# Designing a nanobody against a DUF1883 domain-containing protein

The target was a DUF1883 domain-containing protein from Propionispira: MNFIKYDLGPVAGGNKVRVTLDIQANVMLMDRMNFSLYNDSLAFKYFGGYYKNSPVTIDVPDTDHWYVIIDLGGAAGPVKTTCSVIS

The starting nanobody, numbered sequentially along its chain, was: QVQLQESGGGLVQAGGSLRLTCALSERLDDDYSLGWFRQPPGKEREFVASLNWGLGRTHYTDSVKGRFTISRDNAENTLYLQMNSLKTEDTAVYYCAATKNQYGFSEGEYDYWGQGTQVTVSS

Modelled complex:
């Protein structure tokens, strides 16, 4: 439903993704196929979870095209986020 | 220690409808996911649907999307599965389950389980 997407493009396995946010949210790392499943309300695979504190770091498990999804649920209002790949 | 109890199973003809109910023994925090799983005869228990309370999102296995609807009644502390356009392959024991994860789609991700209710769809 409502989410923020960061298209990271190709990211080598062993790198990390660092996300900052000013609210509590789901932060999920997923490949292209699983983003399509998520967006279609089907079962999907992801890495990450629900985070109450920032920054969030998620290990990139494999070399692939990765997305970071910040799932806002029903919450409304301004959200400040950043997302970067770090090694 | 939350307890889950399913009810509403039974025998129904293909094309028919049935609503399953899962009673929760206590209120759960908003960061829980609630789900339905099913175990067809001779098969492993498989994911059917989930409801993420804090995010308001629902997710389904492909074979039931468009036919089944998961929902919750906060006042009744109850989870529902509305099953429409039932097919013989929907025959299974249905379980409700809960986990303190925002998204879970495998039985290993769920911590709390009901005892199951039988749904039989006849041709």
């Amino acid at each position: 439903m409502n989410f923020i997407k960061y298209d990271l493009g190709p990211v080598a396995g062993g790198n990390k993704v660092r996300v900052t946010l000013d609210i509590q949210a789901n932060v999920m790392l997923m490949d292209r196929m699983n983003f399509s499943l998520y967006n279609d309300s089907l079962a999907f695979k992801y890495f990450g979870g629900y985070y109450k504190n920032s920054p969030v770091t998620i290990d990139v498990p494999d070399t692939d095209h990765w997305y970071v999804i910040i799932d806002l649920g029903g919450a409304a209002g301004p959200v400040k986020t950043t997302c970067s790949v770090i090694s | 220690q939350v307890q889950l109890q399913e009810s509403g199973g039974g025998l129904v003809q293909a094309g028919g409808s049935l609503r399953l109910t899962c009673a929760l023994s206590e209120r759960l925090d908003d960061d829980y996911s609630l789900g339905w799983f099913r175990q067809p005869p001779g098969k492993e228990r498989e994911f059917v649907a989930s409801l993420n309370w804090g995010l308001g999102r629902t997710h389904y296995t492909d074979s039931v999307k468009g036919r089944f609807t998961i929902s919750r009644d906060n006042a009744e502390n109850t989870l529902y599965l509305q099953m429409n356009s039932l097919k013989t392959e929907d025959t299974a024991v249905y379980y409700c389950a809960a986990t303190k994860n925002q998204y879970g789609f495998s039985e290993g991700e769920y911590d709390y389980w009901g005892q199951g209710t039988q749904v039989t769809v006849s041709s």

All structures and changes in binding were computed, and none was measured in the laboratory.

## Design 1: L55F

Introduced into the starting nanobody, L55F produced a predicted gain in binding to the target. Leu55, in CDR2, had packed against the target's Asp71 and Gly73, whereas Phe55 lay against Leu72 and Gly73. Glycine leaves its backbone exposed, and a flat ring probably covered that surface better than a branched side chain. This design became the running best.

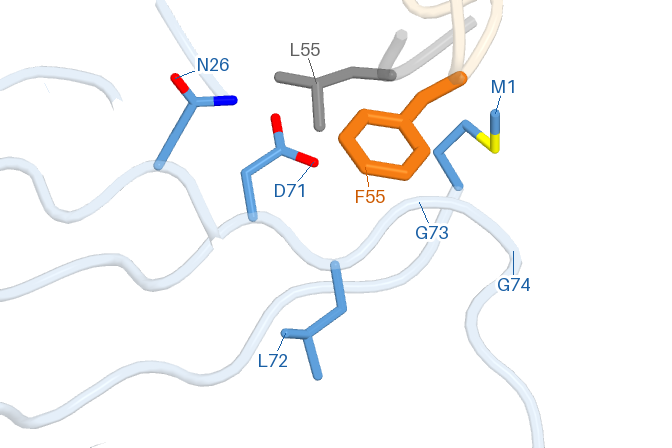
L55F near target Asp71, Leu72 and Gly73, with the old side chain in gray, the new one in orange and target residues in blue. Each close-up shows one of several predicted models, with close polar atoms joined by dashes; the description keeps to bonds found in a majority of the models.

## Design 2: Y103D

Y103D was a large predicted loss for binding. Tyr103, in CDR3, had contacted the target's Asn26, Met28, Phe44, Tyr46 and Asp71, hydrogen-bonding to Asp71 and, through its own backbone, to Tyr46. With aspartate, no reliable complex could be modelled. The change probably emptied a largely hydrophobic site while bringing a negative charge near Asp71.

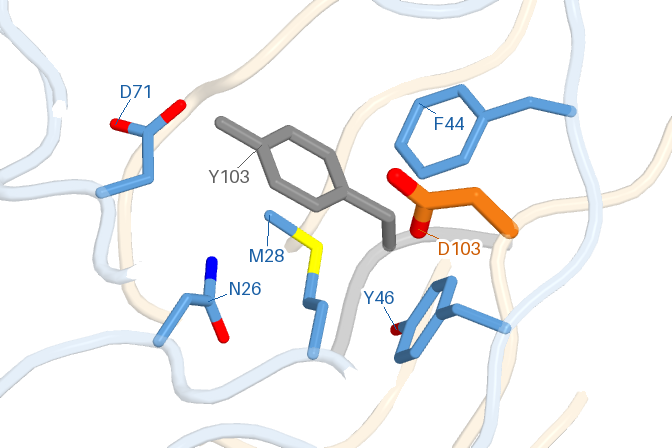
Y103D with target Asn26, Met28, Phe44, Tyr46 and Asp71.

## Design 3: Y103H

Against the target, the Y103H form was predicted to perform far worse than the running best, and its placement was uncertain. Histidine kept an aromatic ring at binder position 103, but a smaller and more polar one. Aromaticity alone was evidently not enough beside the target's Met28, Phe44 and Tyr46.

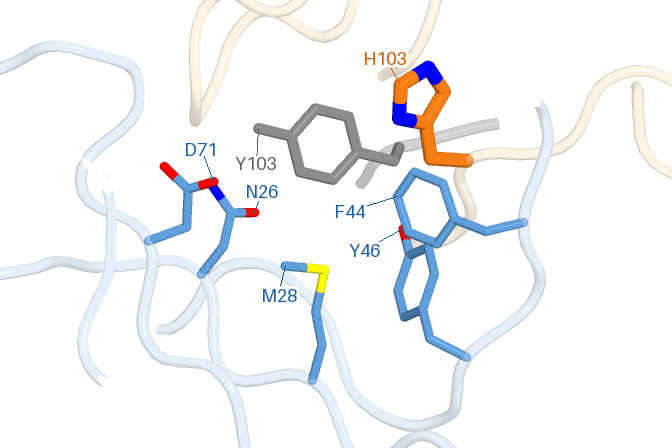
Y103H among target Met28, Phe44, Tyr46 and Asp71.

## Design 4: N101P

The N101P variant was predicted to be a much weaker binder than the running best. Asn101, in CDR3, had formed a backbone-to-backbone hydrogen bond with the target's Tyr50; the variant had no well-defined binding mode. Proline lacks an amide hydrogen and restricts the backbone, so it may have distorted the loop that presented the binder's Tyr103.

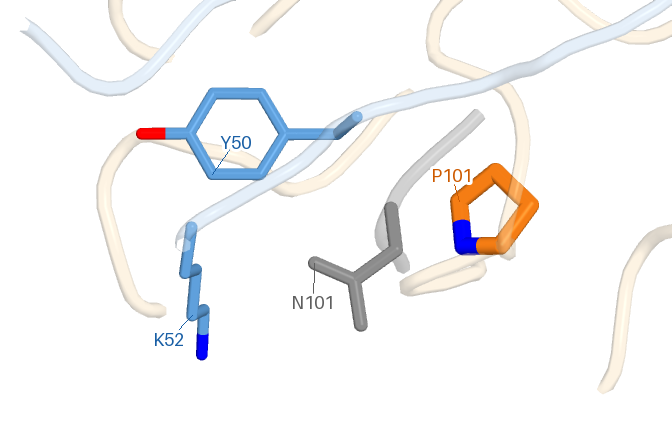
N101P laid onto the earlier design's pose, near target Tyr50 and Lys52.

## Design 5: F55G/H59D/F105T

In the F55G/H59D/F105T variant, the binder's modelled hold on the target was far weaker, with no dependable docking. The change removed the binder's Phe55 ring from target Leu72 and Gly73, and its Phe105 ring from target Ala43 and Phe44. His59, in CDR2, had rested against the target's Tyr38, Ser41, Leu42 and Phe44 and hydrogen-bonded to the Leu42 backbone. Lost packing was a likely cause, though it could not be apportioned among the positions.

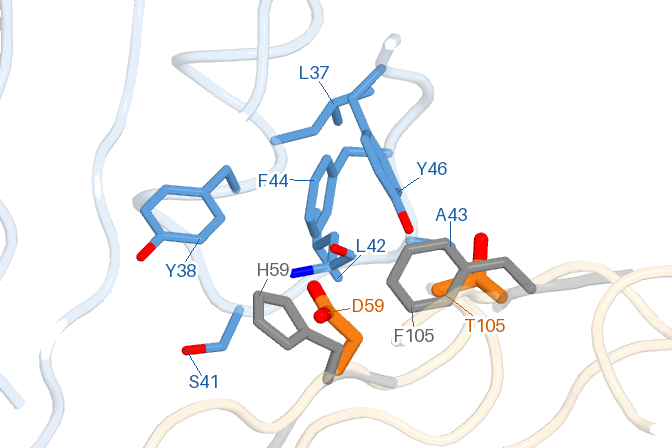
H59D/F105T laid onto the earlier design's pose, with target Tyr38, Ser41, Leu42, Ala43 and Phe44.

## Design 6: T58L/Q102I/Y103V

Introduced into the running best, T58L/Q102I/Y103V produced a large predicted loss in binding and left the complex poorly defined. The binder's Thr58 had only grazed target Ser41, and its Gln102 had only brushed target Tyr46 and Tyr50. Valine, although hydrophobic, was probably too short to fill the space left by Tyr103, but the other two changes could also have contributed.

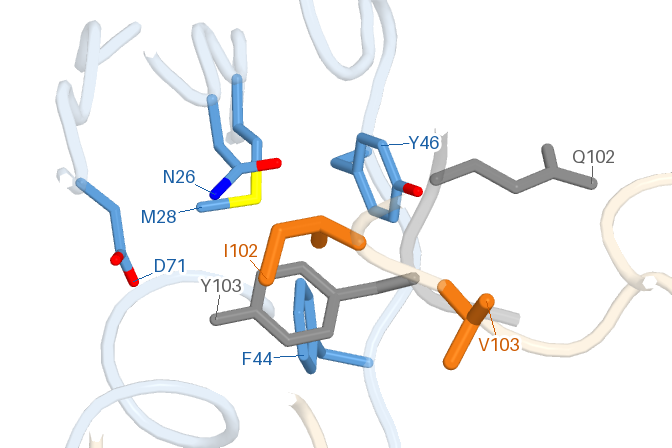
Q102I/Y103V with target Asn26, Met28, Phe44, Tyr46 and Asp71.

## Design 7: F55S/R57N/F105Q

F55S/R57N/F105Q was a severe loss for predicted binding, and no credible arrangement of the two proteins emerged. Arg57, in CDR2, had formed a salt bridge with the target's Asp71, hydrogen-bonded to Tyr38 and the Asn2 backbone, and packed against Met1. Asparagine has neither the charge nor the reach of arginine. Two binder phenylalanines gave way to polar residues at the same time, so no single cause could be identified.

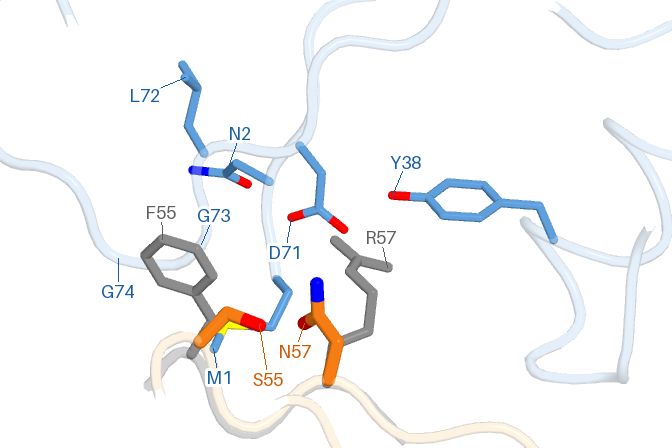
F55S/R57N laid onto the earlier design's pose, with target Met1, Asn2, Tyr38, Asp71 and Gly73.

## Design 8: Q102I

Against the target, the Q102I form performed far worse than the running best in the prediction. Where Gln102 had lightly touched the target's Tyr46 and Tyr50, Ile102 packed against Asn26. These contacts did not explain the loss, although a side chain branched close to the backbone may have suited this part of CDR3 poorly. The result also showed that Design 6 could not be attributed to Y103V alone.

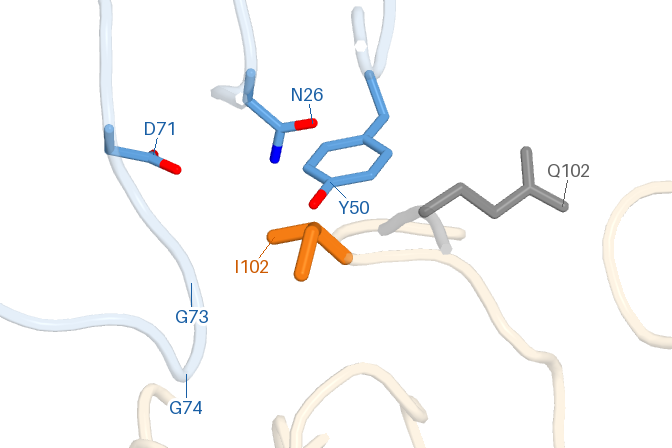
Q102I, with the old binder laid onto the new pose, near target Asn26, Tyr50 and Gly73.

## Design 9: D31W/R57W/N101I

The D31W/R57W/N101I variant was expected to bind much more weakly than the running best and could not be placed reliably. Asp31, in CDR1, had packed against the target's Tyr50 and paired with Lys52, while the binder's Arg57 had paired with target Asp71. Tryptophan could preserve neither salt bridge. Ile101 also put a branched residue where the binder's backbone had bonded to target Tyr50. Any of these changes might have mattered.

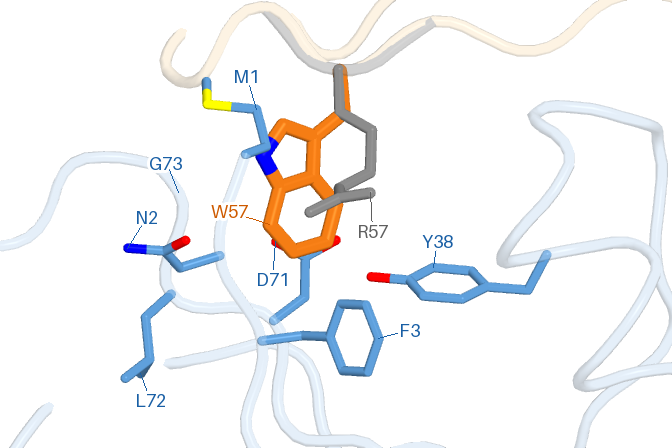
R57W laid onto the earlier design's pose, with target Met1, Asn2, Tyr38 and Asp71.

## Design 10: D31L

In the D31L variant, the binder's predicted hold on the target was essentially unchanged. Leu31 kept the packing against target Tyr50 but gave up the salt bridge to Lys52. Elsewhere, the binder's His59 lost its hydrogen bond to the target's Leu42 backbone. The Lys52 salt bridge therefore seemed dispensable, perhaps because water competes well for exposed charges. The change was not carried forward.

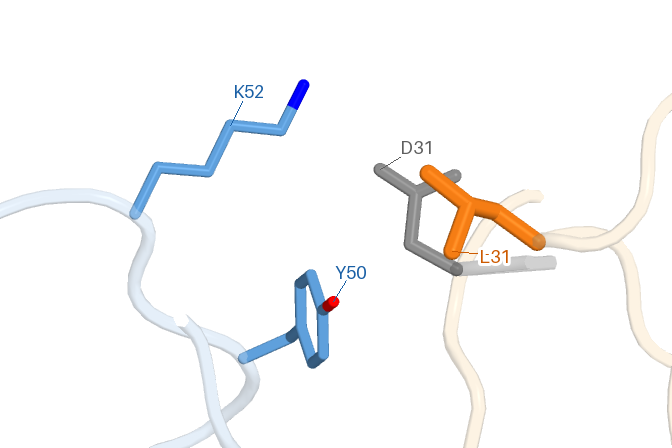
D31L beside target Tyr50 and Lys52.

## Design 11: Y32W/Q102F

Introduced into the running best, Y32W/Q102F produced a steep fall in predicted binding. Neither tyrosine nor tryptophan at CDR1 position 32 made a lasting contact with the target. Phe102 traded glutamine's marginal contacts for packing against target Asn26 and Gly73. The contacts offered no explanation, and the effects of the two changes could not be separated.

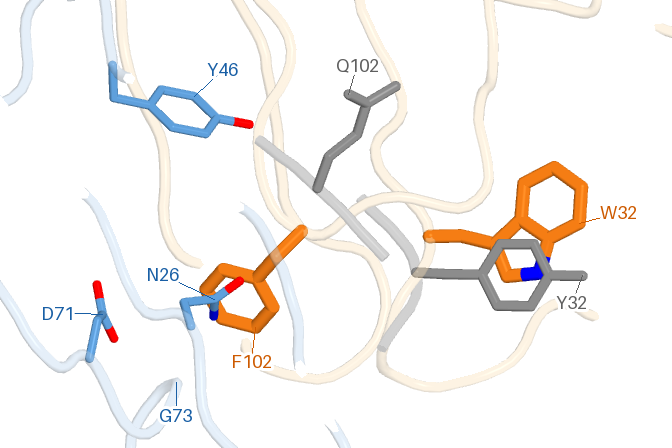
Y32W/Q102F with target Asn26, Tyr46, Asp71 and Gly73.

## Design 12: F55A

F55A was a large loss for predicted binding, leaving no well-supported model of the complex. Alanine's methyl group could hardly cover the target's Leu72 and Gly73 as the ring had. This single change supported a need for bulk at binder position 55, and suggested that shrinking it could have been enough to account for Designs 5 and 7.

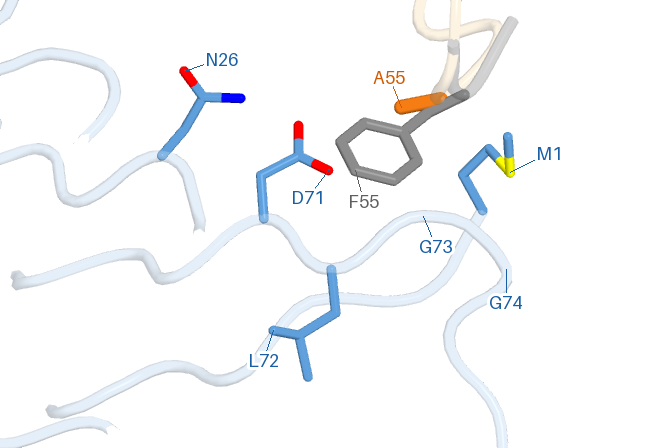
F55A laid onto the earlier design's pose, near target Leu72, Gly73 and Gly74.

## Design 13: Q102F/Y103F

Against the target, the Q102F/Y103F form was predicted to perform better than the running best. Phe102 packed against target Gly73. Phe103 kept tyrosine's packing against target Asn26, Met28, Phe44, Tyr46 and Asp71, as well as the backbone hydrogen bond to Tyr46. The hydrogen bond to Asp71 disappeared with the hydroxyl, and the binder's His59 lost its bond to target Leu42.

The six-membered ring thus appeared to matter more than the hydroxyl at position 103. Neither change was tried alone, so the gain belonged to the pair, and both were carried forward in the new running best.

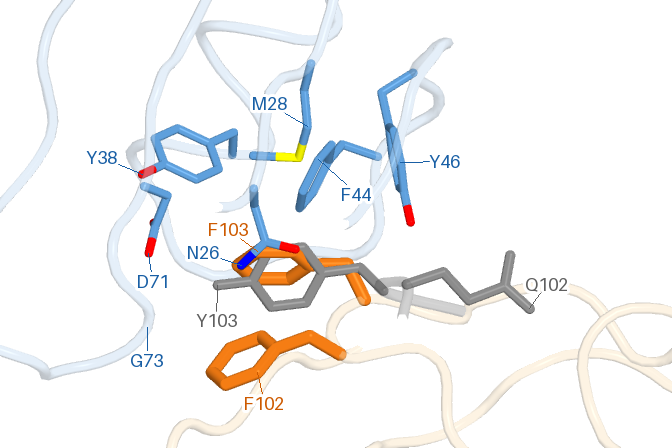
Q102F/Y103F with target Asn26, Met28, Phe44, Tyr46, Asp71 and Gly73.

## Design 14: F55W/T58R/F102M

The F55W/T58R/F102M variant was computed to be a weaker binder than the running best. Trp55 packed against target Gly73 and Gly74, as Phe55 by then did, and Arg58, like threonine, only skimmed target Ser41. Met102 contacted target Asn26 in place of Gly73. Losing a flat ring against the glycine may have been costly, but that change was not isolated.

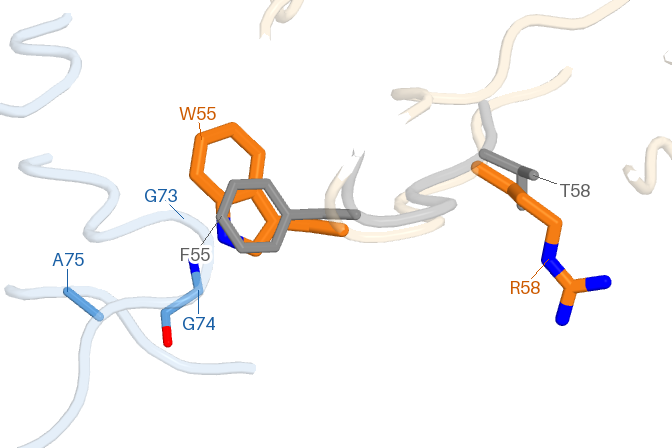
F55W/T58R with target Gly73, Gly74 and Ala75.

## Design 15: K100P/F103Y

In the K100P/F103Y variant, the binder's predicted hold on the target was much weaker, and its position was unresolved. Lys100, in CDR3, had made no persistent target contact, but proline there may have bent the loop. Tyr103 had been compatible with the interface earlier, when it stood beside Gln102. Alongside Phe102, here and in Design 11, it accompanied a large loss, though each design contained another change that could have been responsible.

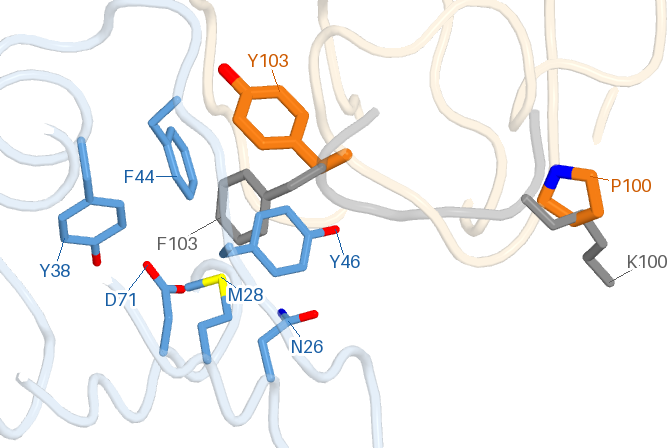
K100P/F103Y laid onto the earlier design's pose, with target Met28, Phe44, Tyr46 and Asp71.

## Design 16: F55V/F103L/F105Y

Introduced into the running best, F55V/F103L/F105Y produced a large computed loss in binding, with no convincing bound orientation. Valine reduced the bulk available to cover target Gly73 and Gly74, leucine replaced the ring beside target Met28, Phe44 and Tyr46, and Tyr105 added a hydroxyl to the ring that had met target Ala43 and Phe44. The result was consistent with shape mattering as well as hydrophobicity, without singling out a position.

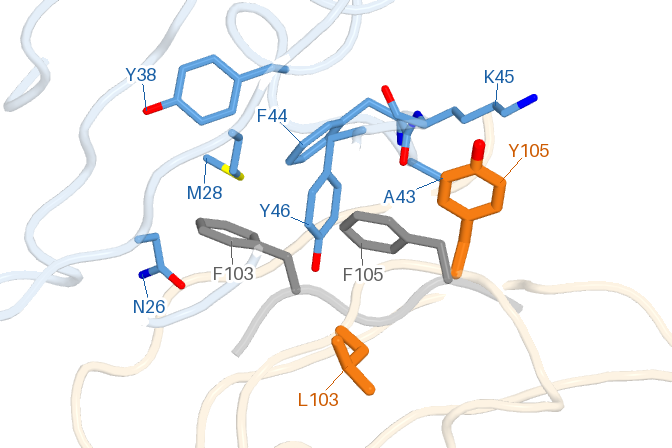
F103L/F105Y laid onto the earlier design's pose, with target Met28, Ala43, Phe44 and Tyr46.

## Design 17: N52S/N101L/E109D

N52S/N101L/E109D was a predicted gain for binding. None of the new side chains, Ser52 in CDR2 or Leu101 and Asp109 in CDR3, touched the target consistently. Of the residues they replaced, only Glu109 had a faint contact, with target Tyr46; Asn101 no longer bonded to target Tyr50 in the running best.

The new contacts arose elsewhere. The binder's Trp53 packed against target Tyr50, Phe55 reached target Ala75, and Arg57 exchanged a hydrogen bond to the target's Gly73 backbone for one to the Asn2 backbone. The changes may have acted indirectly by reseating the loops, and all three were kept without individual credit.

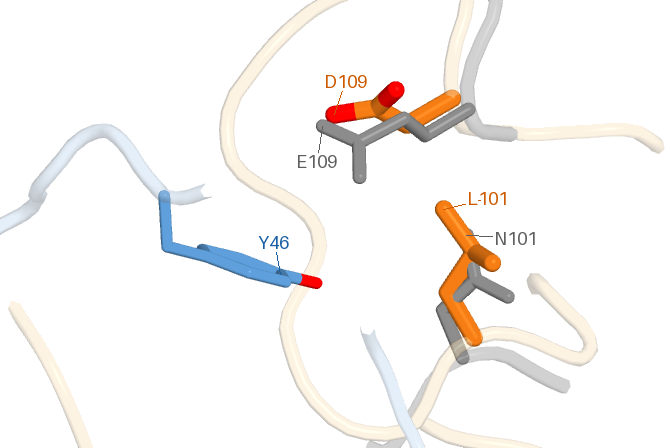
N101L/E109D with target Tyr46.

## The best design

Design 17 was the best overall. It carried N52S/L55F/N101L/Q102F/Y103F/E109D, was predicted to bind far better than the starting nanobody, and had a confidently modelled interface.

Its sequence was: QVQLQESGGGLVQAGGSLRLTCALSERLDDDYSLGWFRQPPGKEREFVASLSWGFGRTHYTDSVKGRFTISRDNAENTLYLQMNSLKTEDTAVYYCAATKLFFGFSEGDYDYWGQGTQVTVSS

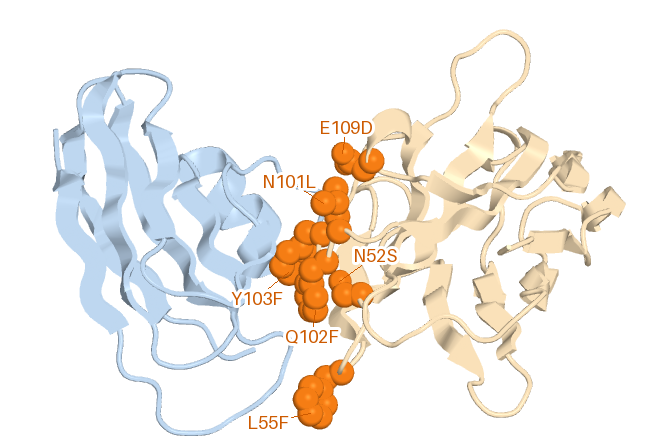
The final complex, with the target in pale blue, the binder in pale orange and side chains that differ from the start as orange spheres.

## What the target wants from a binder

The predictions favored a six-membered aromatic ring at binder position 103, set among the target's Asn26, Met28, Phe44, Tyr46 and Asp71. They also favored phenylalanine at position 55, over the target's glycine-rich loop from Gly73 to Ala75, and at position 102 when paired with Phe103.

The best model retained the binder's Arg57 as a positive partner for target Asp71, His59 against target Tyr38, Ser41, Leu42 and Phe44, and Phe105 against target Ala43 and Phe44. These were replaced only in combinations, so their individual importance remained uncertain. The framework residues were never varied: Phe47 packed against target Ala43, Tyr60 made backbone hydrogen bonds with Ser41 and Ala43, and Lys65 bonded to the Asp40 backbone.

The predictions argued against small side chains at binder position 55, aspartate or histidine at 103, isoleucine at 102 and proline at 101, and less firmly against proline at 100. They favored keeping the aromatic packing and the Arg57 salt bridge intact while adjusting the loop residues around them.